# Mutating a nanobody against a bacterial TRAM domain-containing protein

The target is a bacterial TRAM domain-containing protein: MLRAVPHSARHDLILTLKSTGLRESIRLVGQRIDAFAHLRKLMGQPIHTLTQGKENTVLGFDGPTVLVATAKAPWGEPVEVADVQAALDRLSAGEEVEVTVESLGHRSAFVGAMLAQVPGAVVSKTRPRKVRIA

The starting nanobody, numbered sequentially along its chain, is: QVQLVESGGGLVQAGGSLRLSCAASGLTVSTALLGWFRQAPGKEREFVAAINANGKTSYADSVKGRFTISRDNSKNTQYLQMNSLKPEDTAVYYCAAYVVLLDRGGLIASYWGQGTQVTVSS

Predicted structure:
């Protein structure tokens, strides 16, 4: 069943903030990366997790979740887009984001892989893996 | 109009075999993620098997080695071959398809058949 949830209120707020220019004096930290757009761009591409190299593929969206195919679950396991957004926000703010359950939640392997796909992202060679913008 | 129509269910003795078919119309099976699910009386619907567009398959642990999912793109049909059937396999079996709606921002549309009864007697 498709969820017909309008995102217009969120989009209007984002467009308003971008159009006012009020954020220019505090934009010393990175620009916000929209999680839906980031995930949509990666749909259908086999992406490997950072620690174990497991293949994950973004299948598409079901309301507030993205469905992610894995070897064990080719039908897709749900991941909250909000979890990806929160991680992207930390990365854009200049944080070196740790790829662990404590930092990113139970889908940390997938979320960490999504962070690594951000242009300019650098992944640590040591464990736990960490992702930062270079 | 998308339709998925299951057939091939019925009554079978334990140790027997059945082949379920799921004919699709209004979608193309070669590009969809296809699967089978089942629901026994009083239980939640559970995953049985899936096959993706690349032909990769996955199975629930309870059916691994006994069931095989396949598809025939020329007939726009998916199949579930069920061997070594057990009374615990008794359920209504549903075929399913997930289609990515690229023109709707990548939303997944899921389609379900009406189900076919499989009964395995001891």
């Amino acid at each position: 069943m498709l969820r017909a949830v309008p995102h217009s209120a969120r989009h209007d707020l984002i467009l308003t903030l971008k159009s006012t220019g009020l954020r220019e004096s505090i934009r010393l930290v990175g620009q916000r990366i929209d999680a839906f757009a980031h995930l949509r761009k990666l749909m259908g591409q086999p992406i490997h997790t950072l620690t174990q190299g497991k293949e994950n593929t973004v299948l598409g969206f079901d309301g507030p979740t993205v469905l992610v195919a894995t070897a064990k679950a080719p039908w897709g396991e749900p991941v909250e887009v909000a979890d990806v957004q929160a991680a992207l926000d930390r990365l854009s703010a200049g944080e070196e984001v740790e790829v662990t359950v404590e930092s990113l939640g139970h889908r940390s392997a997938f979320v960490g892989a999504m962070l690594a796909q951000v242009p300019g992202a650098v992944v640590s060679k040591t464990r736990p893996r960490k992702v930062r913008i270079a | 109009q998308v339709q998925l129509v299951e057939s091939g269910g019925g009554l079978v003795q334990a140790g027997g075999s059945l082949r379920l078919s799921c004919a699709a119309s209004g979608l193309t099976v070669s590009t969809a993620l296809l699967g089978w699910f089942r629901q026994a009386p009083g239980k939640e619907r559970e995953f049985v098997a899936a096959i993706n567009a690349n032909g990769k398959t996955s199975y629930a642990d309870s059916v691994k080695g006994r069931f095989t999912i396949s598809r025939d793109n020329s007939k726009n049909t998916q199949y579930l071959q069920m061997n070594s059937l057990k009374p615990e396999d008794t359920a209504v079996y549903y075929c399913a398809a997930y289609v990515v709606l690229l023109d709707r921002g990548g939303l997944i549309a899921s389609y379900w058949g009406q189900g076919t009864q499989v009964t395995v007697s001891s």

Every structure and outcome here is computed, not measured in an assay.

## Design 1: G106T

The predicted effect of G106T on binding is strongly unfavorable. In the starting nanobody, G106 in CDR3 makes a backbone-to-backbone hydrogen bond with F61, on a target strand. With threonine, the complex cannot be modelled reliably. Glycine fits tight spaces and unusual backbone angles, and this close approach may need either property. The starting design remains the current lead.

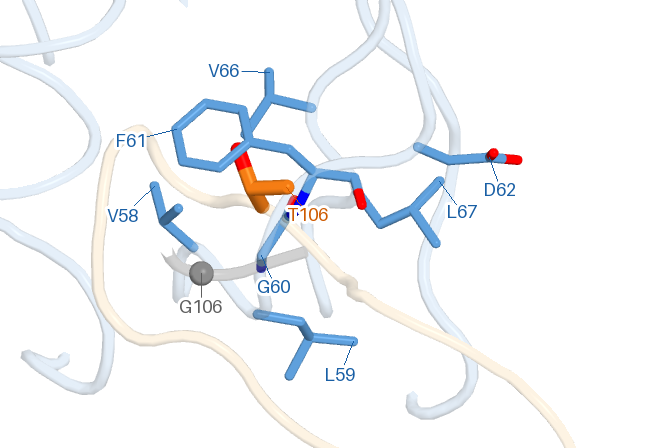
G106T is overlaid on the earlier pose near target G60 and F61, with the old residue gray, the new one orange and target residues blue. These views use one predicted model apiece and draw its polar contacts as dashes; the text counts only contacts that most of the models share.

## Design 2: S58V

With S58V, the binder is predicted to hold the target far less firmly. Its S58, in CDR2, rests against target loop residue P74, whereas the valine variant finds no convincing placement. A hydrophobic group might seem a good partner for proline, but the branched valine may be too bulky here. Serine stays.

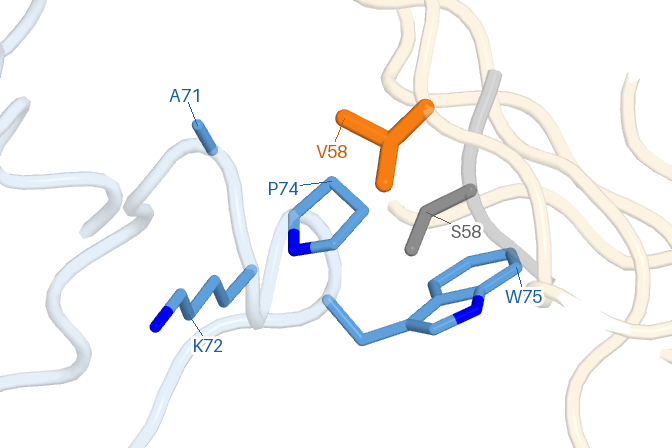
S58V is shown with target A71, K72, P74 and W75.

## Design 3: A109E

The A109E variant, set against the current lead, is predicted to be a roughly equivalent binder. Neither alanine nor glutamate at this CDR3 position keeps a consistent contact with the target, so the added charge probably has little to act on. The mutation is not kept.

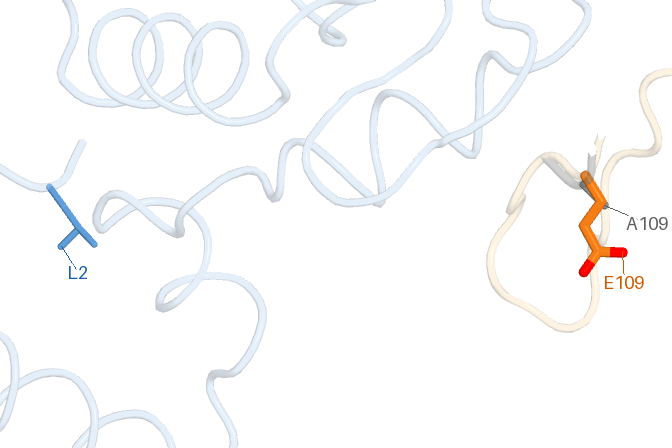
A109E is shown with target L2.

## Design 4: L107V

With L107V, the nanobody ranks above the current lead in predicted binding. Both leucine and valine at this CDR3 position only graze target F61, so the contacts do not explain the gain. The L107V variant becomes the current lead.

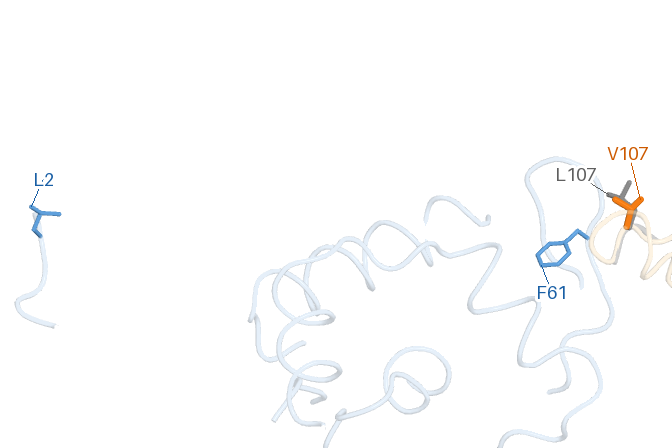
L107V is shown with target L2 and F61.

## Design 5: G106F

The computed effect of G106F on binding is very unfavorable. Glycine pairs its backbone with that of target F61, but phenylalanine leaves no trustworthy model of the complex. An aromatic ring could in principle stack on F61, yet making room for it may distort CDR3. The lead keeps G106.

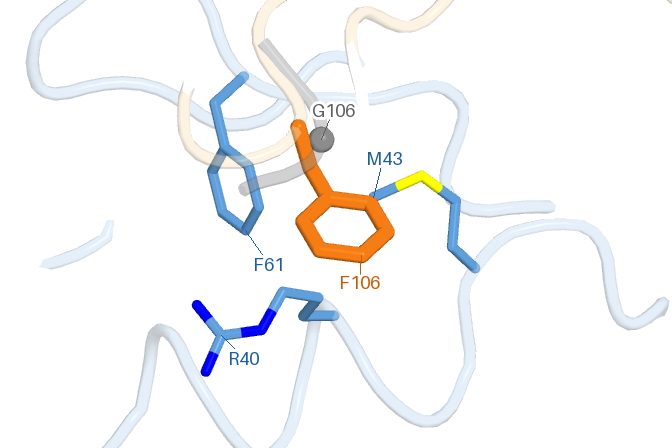
G106F is shown with target R40, M43 and F61.

## Design 6: L102S

With L102S, the binder is expected to grip the target more firmly. Its L102, in CDR3, only brushes target loop residue M43, and serine makes no persistent contact. No new interaction accounts for the improvement, though a small polar residue may suit a position that the target hardly covers. L102S joins L107V in the current lead.

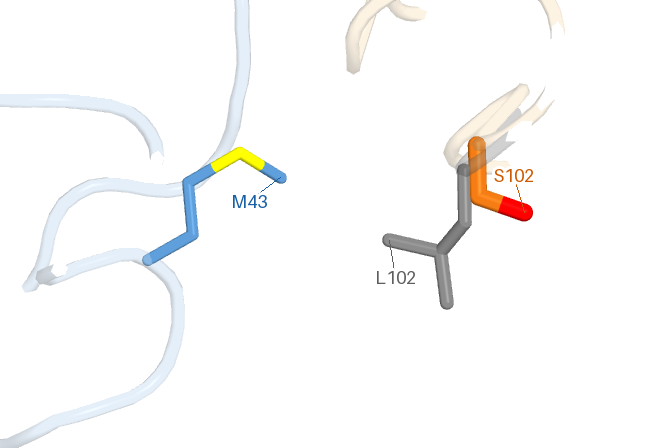
L102S is shown with target M43.

## Design 7: L33H

The L33H variant is predicted to be a much weaker binder than the current lead. The binder's L33, in CDR1, lies against both L59 on a target strand and W75 in a target loop. Histidine retains only W75. Binder Y98 also loses its contact with L59, while binder I108 gains one with target F61. A polar ring probably matches this hydrophobic patch poorly, and leucine stays.

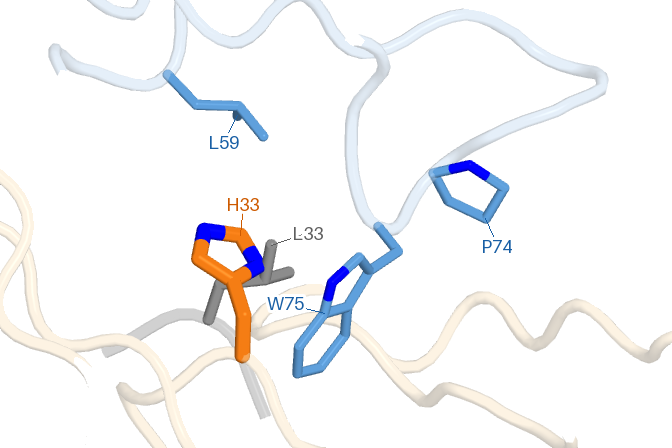
L33H is shown with target L59, P74 and W75.

## Design 8: G106A

With G106A, the nanobody falls far below the current lead in predicted binding. Alanine preserves the backbone hydrogen bond to target F61 and adds packing against target M43 and F61. However, the neighboring binder residue G105 loses its backbone hydrogen bond to R40, on a target helix. Even a methyl group seems enough to disturb the loop, so extra contacts need not mean a better design. Glycine is retained.

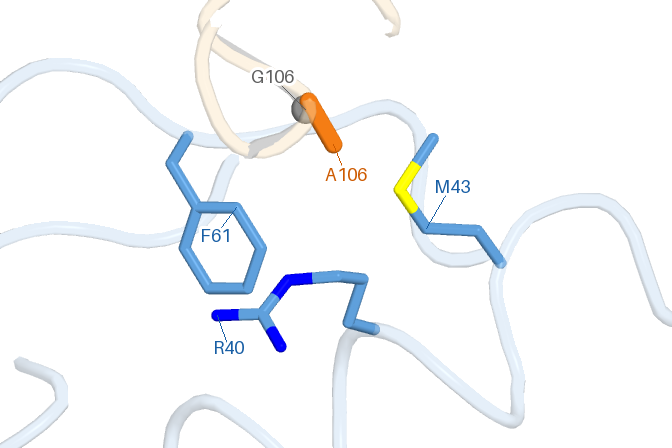
G106A is shown with target R40, M43 and F61.

## Design 9: L33N

The modelled effect of L33N on binding is unfavorable. Where leucine packs against target L59 and W75, asparagine only skims W75. Binder Y98 also loses target L59 and L67, and the salt bridge between binder K56 and target E55 disappears. The polar amide probably cannot replace leucine's hydrophobic surface. The lead is unchanged.

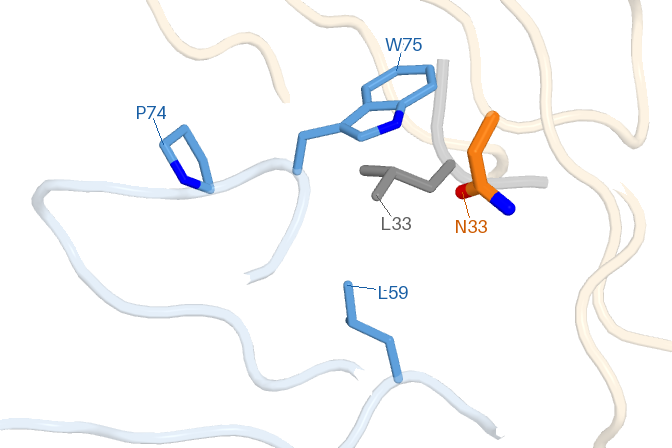
L33N is shown with target L59, P74 and W75.

## Design 10: L33W

With L33W, the binder is predicted to hold the target less firmly. Tryptophan keeps target W75 and gives up L59, instead packing against target P74 and hydrogen bonding to its backbone. Binder F47 gains contact with W75, but binder A50 and A96 lose theirs, and binder Y98 loses target L67. The large ring appears to rearrange a cluster that fits better around leucine, which is kept.

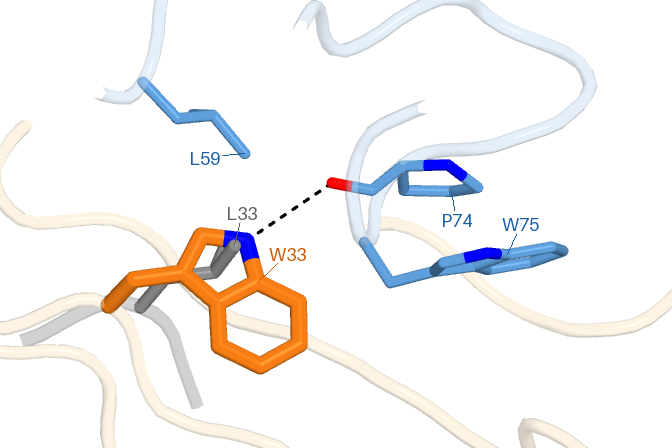
L33W is shown with target L59, P74 and W75.

## Design 11: A97Y

Set against the current lead, the A97Y variant is computed to be a far weaker binder. Its parent has a small alanine at this CDR3 position, in marginal contact with target W75. Tyrosine yields no dependable binding arrangement, perhaps because it crowds the binder residues around W75. A light contact does not guarantee spare room, and A97 stays.

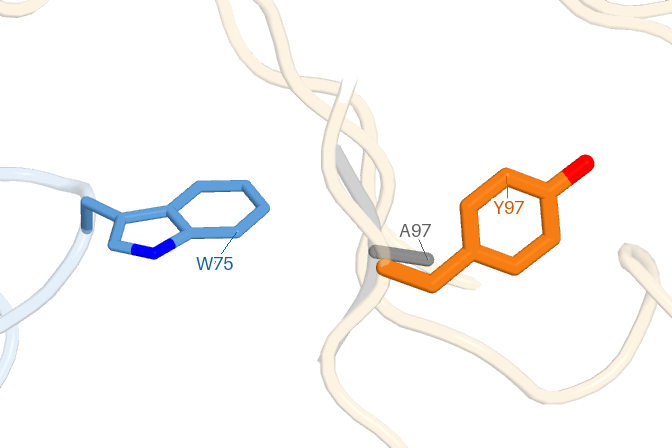
A97Y is shown with target W75.

## Design 12: G106R

With G106R, predicted binding ranks far below that of the current lead. The complex is too uncertain to show what becomes of the backbone bond to target F61. Positive charge near target R40 might contribute, but neutral replacements also fare badly, so losing glycine is the simpler explanation. The mutation is dropped.

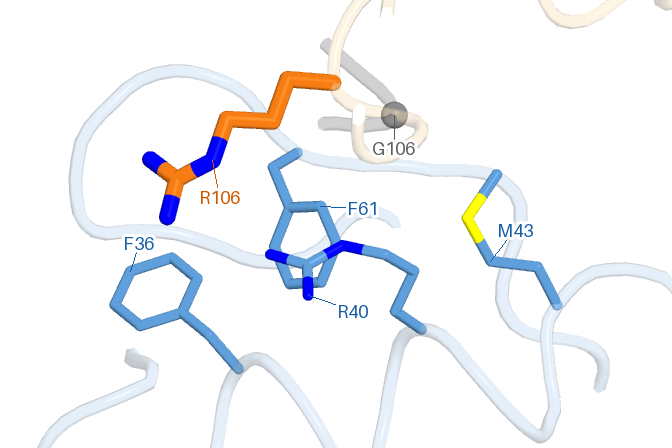
G106R is shown with target F36, R40, M43 and F61.

## Design 13: G106K

The expected effect of G106K on binding is strongly unfavorable. Lysine replaces the glycine that pairs with target F61, and again no reliable placement emerges. Flexibility in a side chain apparently cannot substitute for having no side chain. The current lead stands.

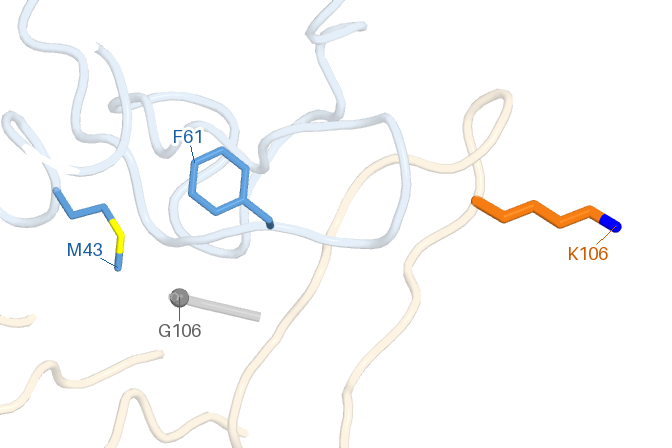
G106K is overlaid on the earlier pose near target M43 and F61.

## Design 14: G35A

With G35A, the binder's modelled hold on the target is much looser. Its G35, in CDR1, makes only glancing contact with target W75, and the alanine variant cannot be positioned with confidence. The added methyl may intrude on space that W75 needs. G35 is kept.

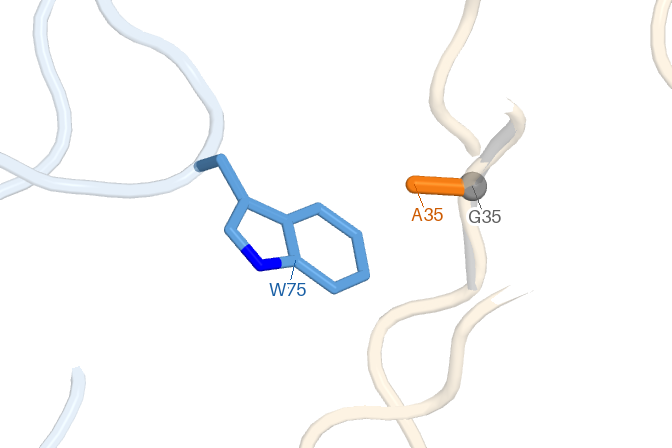
G35A is overlaid on the earlier pose near target W75.

## Design 15: Y98K

The Y98K variant is predicted to be a stronger binder than the current lead. The binder's Y98, in CDR3, packs against target L59, L67 and W75 and hydrogen bonds to W75. Lysine gives up both leucines but still lies against W75 and hydrogen bonds to its backbone. Its flexible hydrocarbon chain may follow the ring while placing the amine well for that bond. Y98K is carried into the current lead.

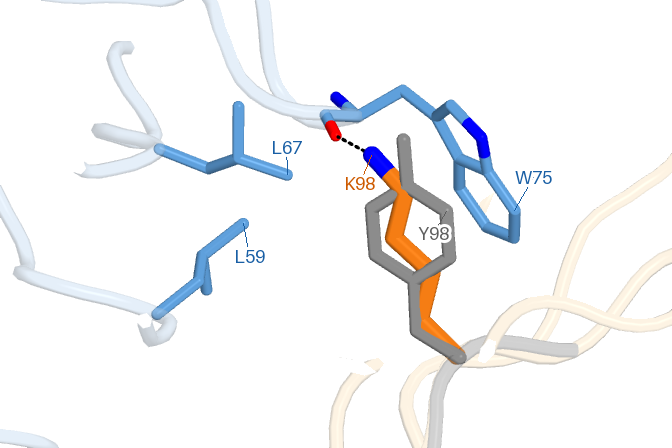
Y98K is shown with target L59, L67 and W75.

## Design 16: L33H

With L33H, now alongside K98, the nanobody ranks far below the current lead in predicted binding. Leucine still bridges target L59 and W75 in the lead, while histidine this time gives no credible complex. Its failure with either Y98 or K98 suggests that the mismatch lies at position 33 itself. Leucine stays.

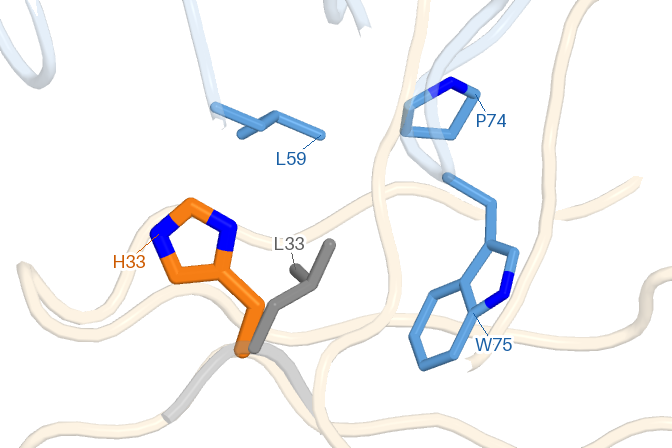
L33H is overlaid on the earlier pose near target L59, P74 and W75.

## The final design: L102S+L107V+Y98K

Design 15 is the best overall, with a confidently modelled interface and far better predicted binding than the start. Its sequence is: QVQLVESGGGLVQAGGSLRLSCAASGLTVSTALLGWFRQAPGKEREFVAAINANGKTSYADSVKGRFTISRDNSKNTQYLQMNSLKPEDTAVYYCAAKVVLSDRGGVIASYWGQGTQVTVSS

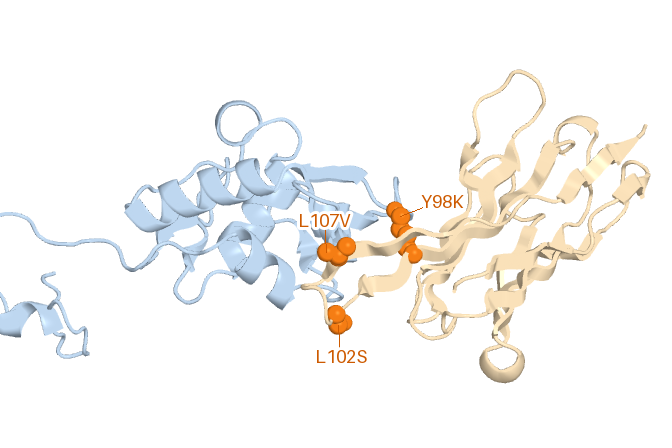
The final complex shows the target in pale blue, the binder in pale orange and the mutated side chains as orange spheres.

## What this target wants from a binder

The predictions favor a snug, largely hydrophobic seat for target W75, formed by binder L33, F37, A50, A96 and K98. Leucine suits position 33, where it also reaches target L59, and lysine is preferred to tyrosine at 98. Nearby, binder F47 and the small S58 meet target P74.

They also favor close backbone contact from CDR3: binder G105 bonds to target R40, and G106 and I108 bond to target F61. Hydrophobic side chains support this, with binder I108 against target L59, G60 and L67, and binder V100 against target M43. Binder K56 supplies a positive charge for target E55. Serine at 102 and valine at 107 are both preferred to leucine, although neither makes substantial target contact.

The changes to avoid in the binder, according to these predictions, are replacing G106, putting polar or oversized residues at 33, and adding bulk at G35, S58 or A97, though those last three cautions each rest on a single mutation.